# Minibinder variants against a DUF3768 domain-containing protein

Target, a DUF3768 domain-containing protein from Alphaproteobacteria: MQIQQQETCARVPRAEAIAQLNDALRRGDRSAIGAKGGRYLITQGVEALPGYDAGELAAALASYDGFDPDNDPHGERDFGDFALFGADMFWKIDYYDQTMTYGSDDPADPAKTTRVLTVMLTSEY

Starting design, an 81-residue minibinder: DEVLEYAVRFSGDEEFARRALARIRERLPGLSPPEKDRTAFRILREVAEEVGGAALELFATASAKARAIRFARRVVSRYDR

Here is the predicted structure of the unmutated complex.
């Protein structure tokens, strides 16, 4: 899909444009993704962990940097694994349209996309 | 072809790769995005259990499972787009 926004899209490859929006959601920076552009889902399994703390989880997501070409081959920075609260977890970002009924028509366009970041136990996948 | 080469490198097993990819292509139509990723991953596990041996190591640790999930997501991305 090659809908370029005029002056701003010409300088950033599409995968990196998507990755920057994903970074913004993961870091809690809503200025880049718009008012309705992102949501967080935390599974009951994660919330039930001994020692669970929402602030510690947010900090771990914000500081996550485990990307490399082998485990993020498309450069979208949309998935990761880490350990916290004594458990192994995954986080992932899925791209939906604004109704959350279908996949987004253009994940690089925050006006067309609701990003959902889900944190779950590795056993819940 | 390109996806098959990646799948063979991922698993080290051409029979696993061919069977898994064919089954994933068959099962994806009509699924929502989260269902596609989970279905692809589940198929990898199914085929690994059928083929046995080293293919089962793809699921033995949290790290191996993470790599298998990323592989499944890449396969879905290539077949869906």
């Amino acid at each position: 899909m090659q809908i370029q926004q005029q002056e701003t899209c010409a300088r950033v490859p599409r995968a990196e444009a998507i990755a920057q929006l994903n970074d913004a959601l993961r870091r809690g920076d809503r200025s880049a993704i718009g008012a309705k552009g992102g949501r967080y889902l935390i599974t009951q399994g994660v919330e039930a962990l001994p020692g669970y703390d929402a602030g510690e989880l947010a900090a771990a997501l914000a500081s996550y940097d485990g990307f490399d070409p082998d485990n993020d081959p498309h450069g979208e920075r949309d998935f990761g694994d880490f350990a916290l609260f004594g458990a192994d977890m995954f986080w992932k970002i899925d791209y939906y349209d604004q109704t959350m009924t279908y996949g987004s028509d253009d994940p690089a366009d925050p006006a067309k996309t609701t990003r959902v970041l889900t944190v779950m136990l590795t056993s819940e996948y | 072809d390109e996806v098959l080469e990646y799948a063979v490198r991922f698993s080290g097993d051409e029979e696993f790769a061919r069977r898994a990819l064919a089954r994933i292509r068959e099962r994806l139509p009509g699924l929502s995005p989260p269902e596609k990723d989970r279905t692809a991953f589940r198929i990898l596990r199914e085929v690994a259990e059928e083929v046995g041996g080293a293919a089962l190591e793809l699921f033995a640790t949290a790290s191996a499972k993470a790599r298998a999930i990323r592989f499944a997501r890449r396969v879905v991305s290539r077949y869906d787009r």

The target site combined aromatic residues (F79, F90, Y96 and the terminal Y125) with acidic ones (D78, D81, D88 and D94), the basic K92 and a loop carrying N71, P73 and H74. The starting binder met this surface mainly through helices 3 and 5.

All structures and binding effects described here were computed, and none was measured. Each design was made from, and compared with, the reference: the best design up to that point, initially the starting sequence.

## 1. R38W and R73E

Together, R38W and R73E gave a poorer predicted binder. In the reference, binder R38 lay against target Y125, and binder R73 formed salt bridges with target D78 and D94. The variant could not be placed reliably, so its contacts were unknown. Glutamate facing aspartates plausibly caused repulsion, although the bulky tryptophan may have contributed.

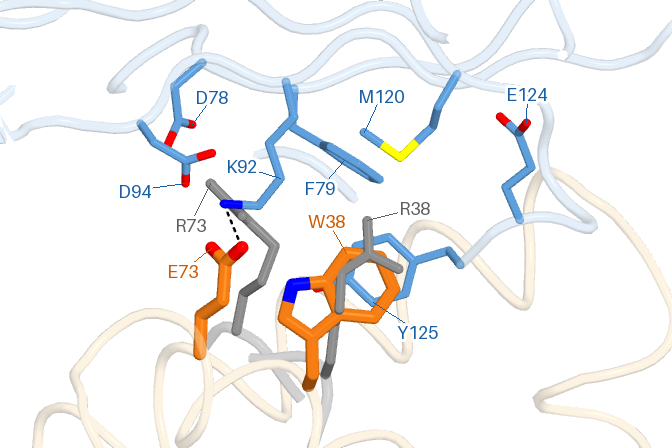
R73E and R38W near target D78, D94 and Y125, with old side chains in gray, new ones in orange and target residues in blue. Here and below, any dashes link polar atoms that lie close in one sampled model; some don't hold up in repeat predictions, and the text doesn't count them.

## 2. A66E and I69M

The pair A66E and I69M was predicted to destabilize the complex greatly. Binder A66 had rested against target D81 and F90, and binder I69 against target F79, F90 and Y125. No dependable model of the new complex emerged. A larger, negative side chain beside target D81 was a likely liability, but the flexible methionine was not tested separately.

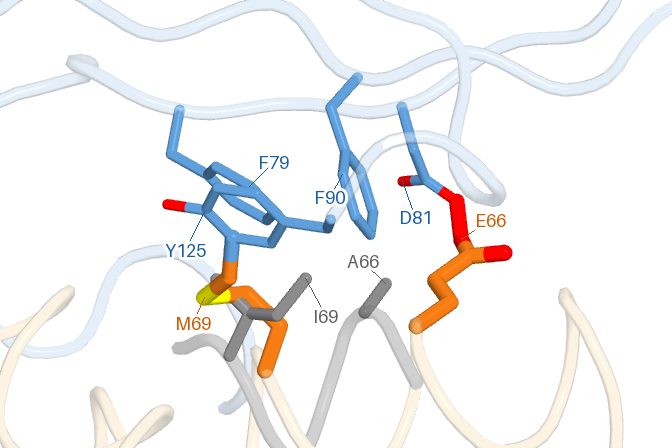
A66E and I69M with target F79, D81, F90 and Y125.

## 3. P33T, A62Q, K65L and R81L

Combining P33T, A62Q, K65L and R81L left predicted affinity about unchanged, and the edits were not kept. Binder L65 lost the lysine's hydrogen bond to the target T122 backbone and its contact with target F90, but packed against T122. Binder Q62 only grazed target D88 and T122, while positions 33 and 81 gave up marginal contacts. Either these losses mattered little here or the edits offset one another.

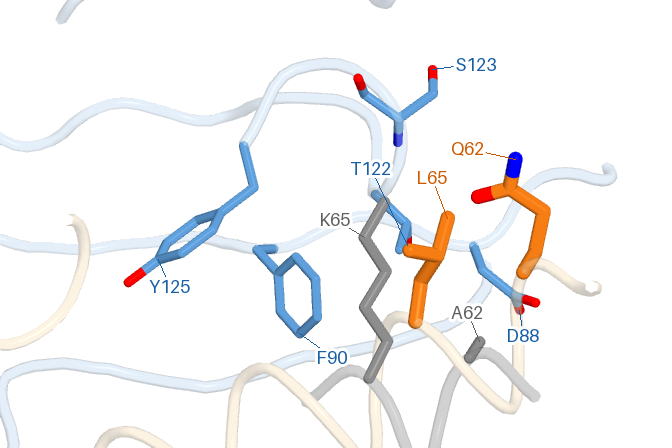
K65L and A62Q beside target D88, F90 and T122.

## 4. Y6R and R74Y

With Y6R and R74Y, the design was a better predicted binder and became the reference. Binder Y6 had only brushed target D70, whereas R6 hydrogen-bonded to the backbone of target P69 and lay against P73. Binder Y74 kept the arginine's contacts with target P73 and H74, now offering them a ring. Elsewhere, binder P33 reached target Y102, and binder D37 formed a salt bridge with target K92. A closer fit to the loop may explain the gain, though neither edit was isolated.

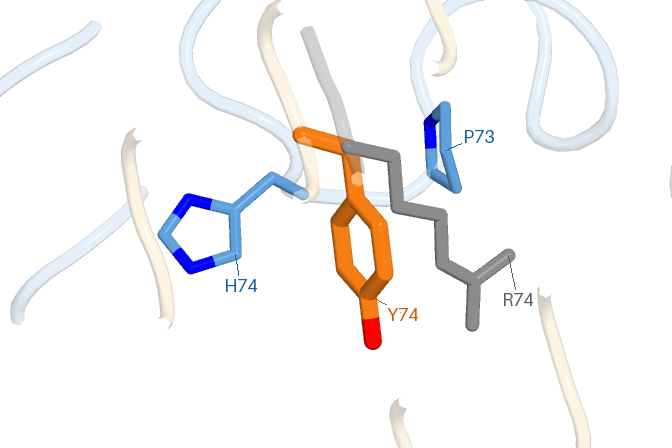
R74Y beside target P73 and H74.

## 5. A66Y

On its own, A66Y was expected to reduce affinity sharply. The binder's alanine had sat against target F90, and the tyrosine variant had no reliably modelled binding arrangement. An aromatic neighbor might seem to invite another ring, but the result suggested too little room for one.

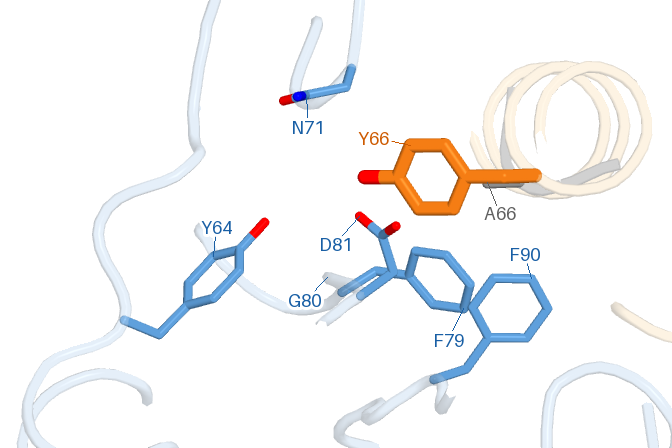
A66Y among target F79, G80, D81 and F90.

## 6. R6H, R38K, I69V and R73Y

The design carrying R6H, R38K, I69V and R73Y was a far poorer predicted binder. Binder Y73 hydrogen-bonded to target D78 but could not replace the arginine's salt bridges with D78 and D94. Binder H6 lost hold of target P69 and P73, while binder K38 and V69 kept their packing partners. The contacts therefore pointed toward positions 73 and 6, without separating their effects.

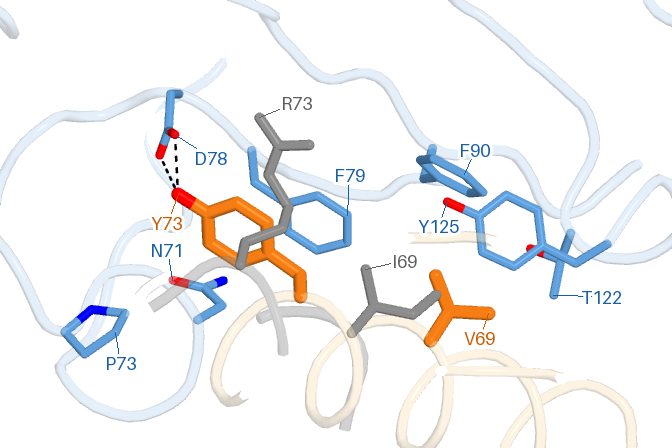
R73Y and I69V with target D78, F79, F90 and Y125.

## 7. R6Y, R38Q, K65R and I69F

R6Y, R38Q, K65R and I69F were jointly predicted to destabilize the complex severely. Binder positions 6 and 65 lost their hydrogen bonds to the target backbone at P69 and T122, respectively. Binder F69 still met target F79, F90 and Y125 and also reached K92, while binder Q38 hydrogen-bonded to target Y125. The new contacts apparently did not make up for those lost, and the larger ring may have disturbed the fit.

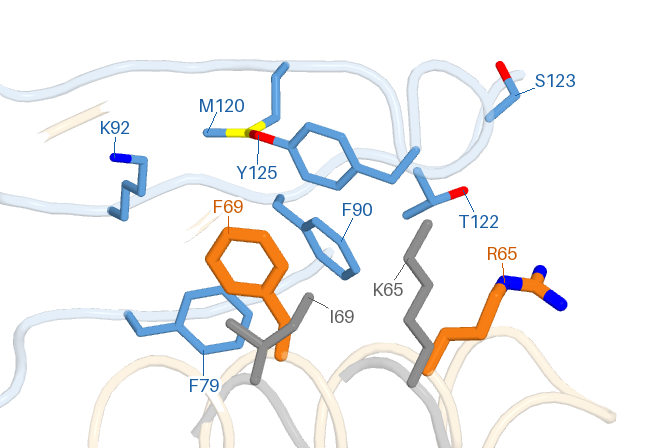
I69F and K65R near target F79, F90, K92, T122 and Y125.

## 8. R78H

R78H made no appreciable difference to predicted binding and was not carried forward. Arginine and histidine alike only skimmed target H74, consistent with a peripheral position that asked little of its side chain.

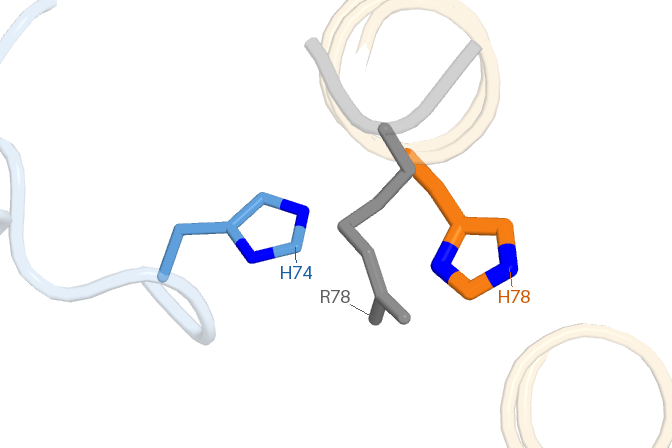
R78H next to target H74.

## 9. F41I

The single edit F41I was expected to reduce affinity. Binder F41 had packed against target Y125, which isoleucine scarcely reached, and binder R38 also lost its packing there. The broad phenyl ring probably supported the target's terminal tyrosine in a way that a shorter, branched side chain could not.

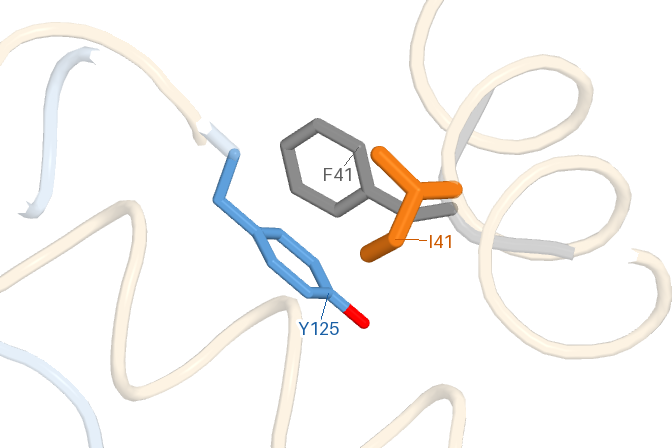
F41I beside target Y125.

## 10. S32A and Y74H

S32A with Y74H produced a poorer predicted binder. Binder position 32 remained in only faint contact with target T101. At binder position 74, histidine still met target P73 but no longer reached the target's own H74. The smaller ring's reduced coverage of the loop seemed the likelier cause, though an effect of S32A on the binder's loop could not be excluded.

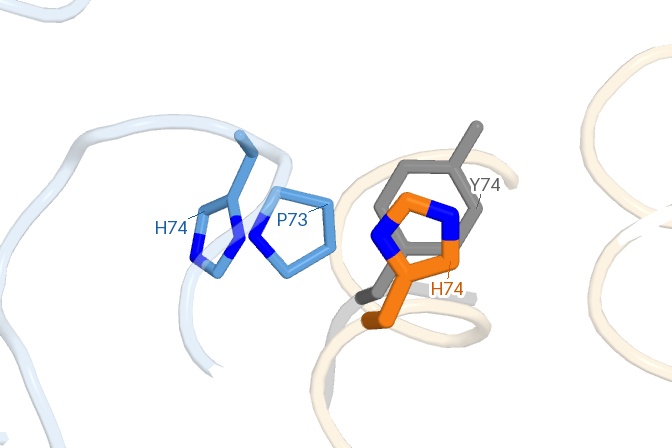
The binder edit Y74H with target P73 and H74.

## 11. P34D

P34D was predicted to stabilize the complex substantially, and this design became the reference. Binder P34 had rested on target Y96. The aspartate instead formed a salt bridge with target K92, despite lying near the like-charged target D94, and binder R38 gained a hydrogen bond to the target E124 backbone. This polar part of the site apparently suited a side chain able to pair charges or accept hydrogen bonds. Removing proline may also have let helix 3 settle differently.

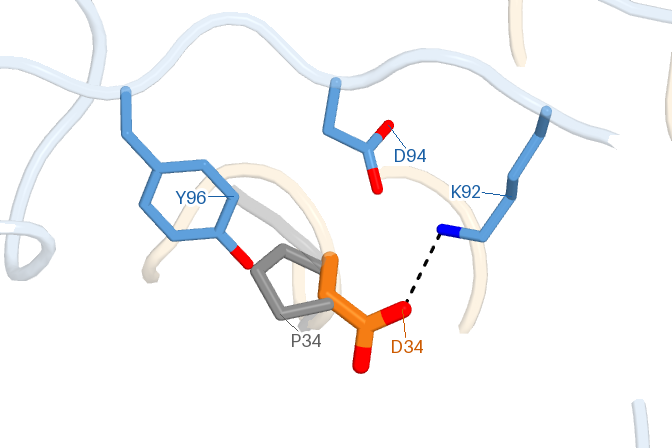
P34D among target K92, D94 and Y96.

## 12. R70H

Introducing R70H yielded a poorer predicted binder. Histidine preserved the packing against target N71 and F79 and hydrogen-bonded to the N71 backbone. It lost the arginine's salt bridge with target D81 and hydrogen bond to target Y64, suggesting that reach and positive charge mattered beyond packing alone.

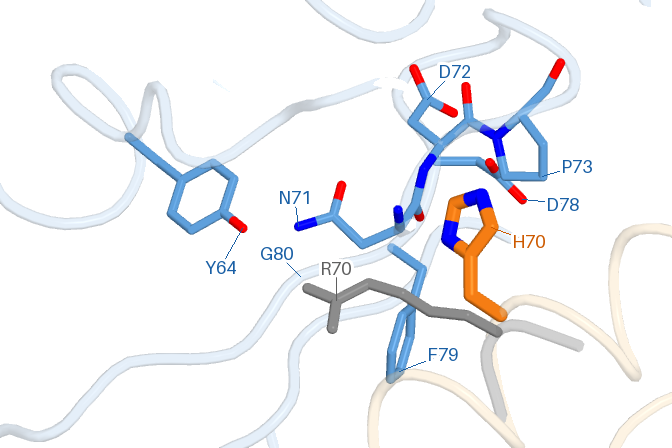
R70H near target Y64, N71 and F79.

## 13. A66L and R73W

A66L and R73W together were expected to reduce affinity. Binder W73 lay against target D78, F79 and K92, but lacked the arginine's salt bridges and its hydrogen bond to the target I93 backbone. Binder L66 touched target D81 and T122 in place of F90. Hydrophobic bulk seemed an inadequate substitute for the polar contacts, although either edit could have contributed.

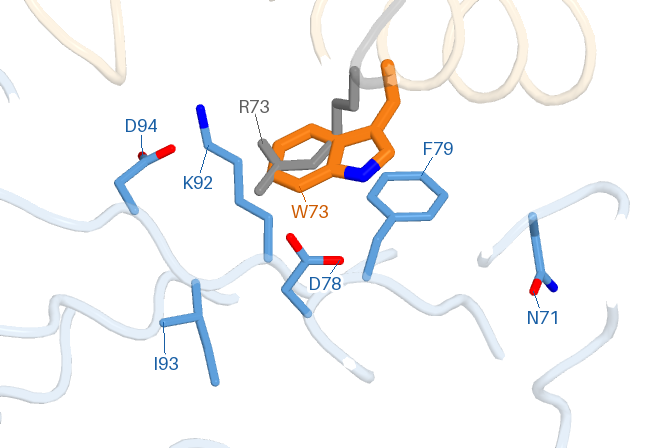
R73W with target D78, F79, K92, I93 and D94.

## 14. R73N

R73N alone made a far poorer predicted binder. The short, neutral asparagine only grazed target F79 and Y125, giving up the salt bridges with target D78 and D94 and the hydrogen bond to the I93 backbone. Binder D37 also lost its contacts with target Y125. This design isolated position 73 and supported the inference that the acidic patch called for a long, positive side chain.

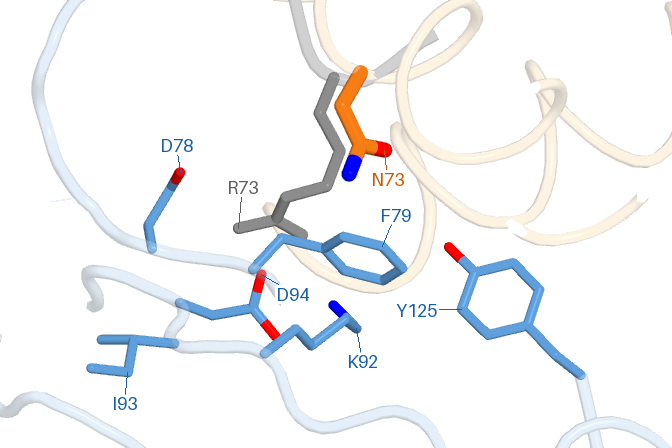
R73N with target D78, F79, D94 and Y125.

## 15. P33H, A60R, A62P and R78Y

The combination of P33H, A60R, A62P and R78Y was expected to enhance affinity, and all four edits entered the reference. Binder H33 added a hydrogen bond to the target Y95 backbone while retaining contact with target Y96, Y102 and G103. Binder P62 settled against target D88, whereas binder Y78 only brushed target H74 and binder R60 had no consistent partner.

Binder D34 and D37 lost their salt bridges with target K92, and D34 hydrogen-bonded to target Y96 instead, so those bridges appeared dispensable in this setting. The new contacts at positions 33 and 62 offered plausible explanations, but no edit could be credited individually.

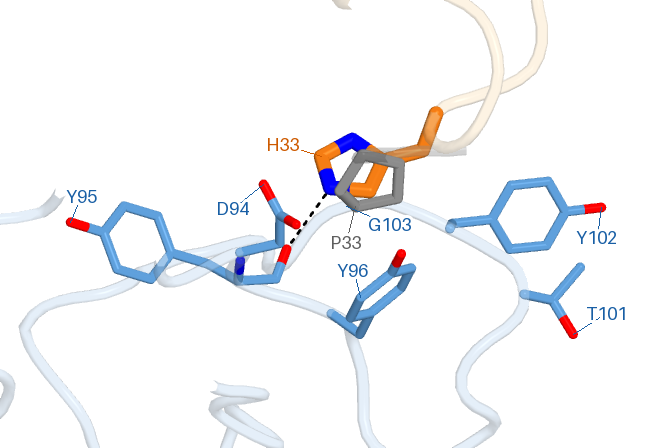
P33H beside target Y95, Y96, Y102 and G103.

## 16. R38E, K65R, S77Y and Y78R

R38E, K65R, S77Y and Y78R were predicted to destabilize the complex markedly. Binder E38 and R65 both made hydrogen bonds involving target Y125, but neither packed against it as its predecessor had. Binder Y77 traded the serine's hydrogen bond to target H74 for packing against target H74 and E76, and binder R78 also met H74. Looser enclosure of Y125 and a new negative charge near the target's acidic end were possible causes.

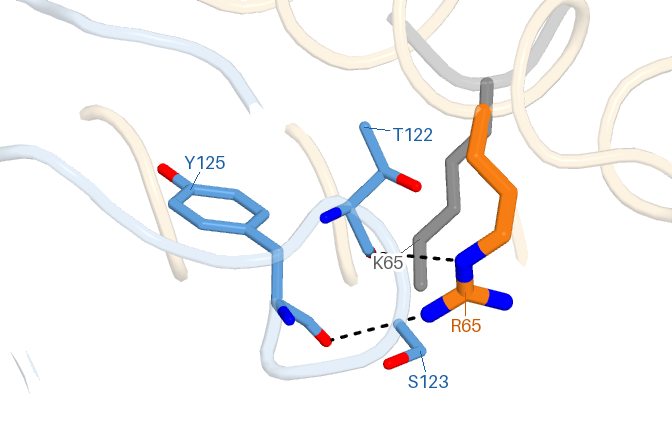
K65R near target T122, S123 and Y125.

## 17. H33V and K65L

Pairing H33V with K65L gave a far poorer predicted binder. Binder V33 touched target D94 and Y96 but lost the hydrogen bond to Y95 and the contacts with Y102 and G103. Binder L65 had no stable partner, whereas lysine had engaged target T122 and Y125. K65L had been tolerated among the edits of design 3, so the loss may have come from H33V or from a greater reliance on lysine in this reference.

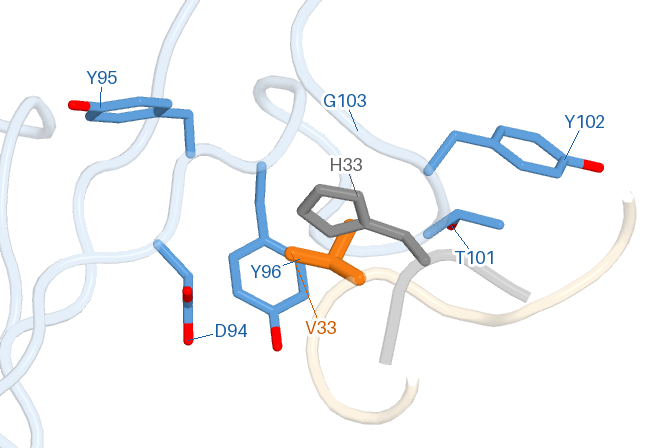
H33V with target D94, Y95, Y96, Y102 and G103.

## 18. R81Q

After R81Q, predicted affinity was essentially the same, and the reference was retained. The binder's last residue had only glancing contact with target H74 and E76 as arginine, and with H74 as glutamine, suggesting a minor role at the interface.

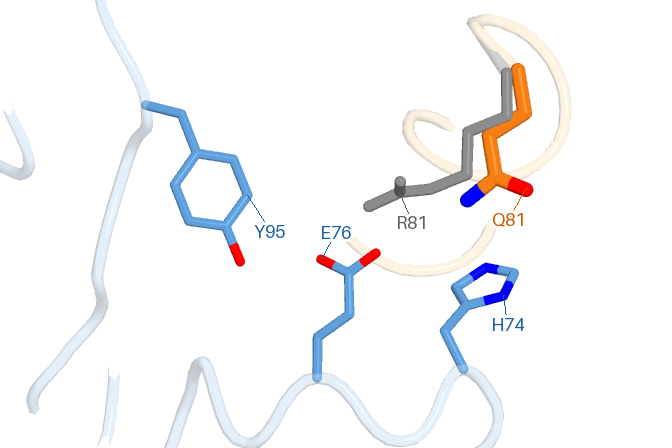
R81Q near target H74, E76 and Y95.

## The final design and what the target favored

The best predicted binder overall was design 15: DEVLERAVRFSGDEEFARRALARIRERLPGLSHDEKDRTAFRILREVAEEVGGAALELFRTPSAKARAIRFARYVVSYYDR

It carried Y6R, P33H, P34D, A60R, A62P, R74Y and R78Y. Its interface was modelled with confidence, and it was a far better predicted binder than the start.

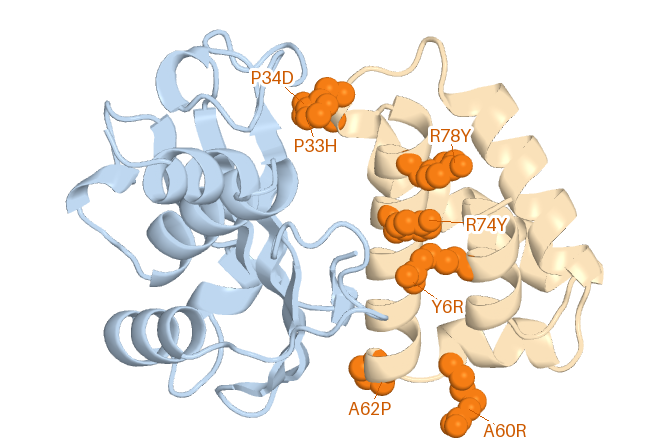
The final complex, with the target in pale blue, the binder in pale orange and side chains that differ from the start as orange spheres.

On binder helix 5, the predictions favored long, positive side chains facing the target's acids: R73 for target D78 and D94, and R70 for target D81. Single edits supported both choices. Nearby, they favored a small alanine at binder position 66. Binder I69 against the target's aromatic cluster and binder K65 at the target T122 backbone were also retained, though they were only ever edited in combinations.

On helix 3, the predictions favored aspartate at position 34, near target K92 and Y96, and phenylalanine at 41, against target Y125. Evidence from combined edits also supported binder H33 at the target Y95 backbone, binder R38 against target Y125, and binder R6 and Y74 on the loop around target P73.

The predictions argued against removing the positive charge at binder positions 70 or 73, adding bulk at 66, placing acids opposite the target's aspartates, or thinning the packing around target Y125. Binder positions 78 and 81 lay at the rim and appeared to leave more freedom.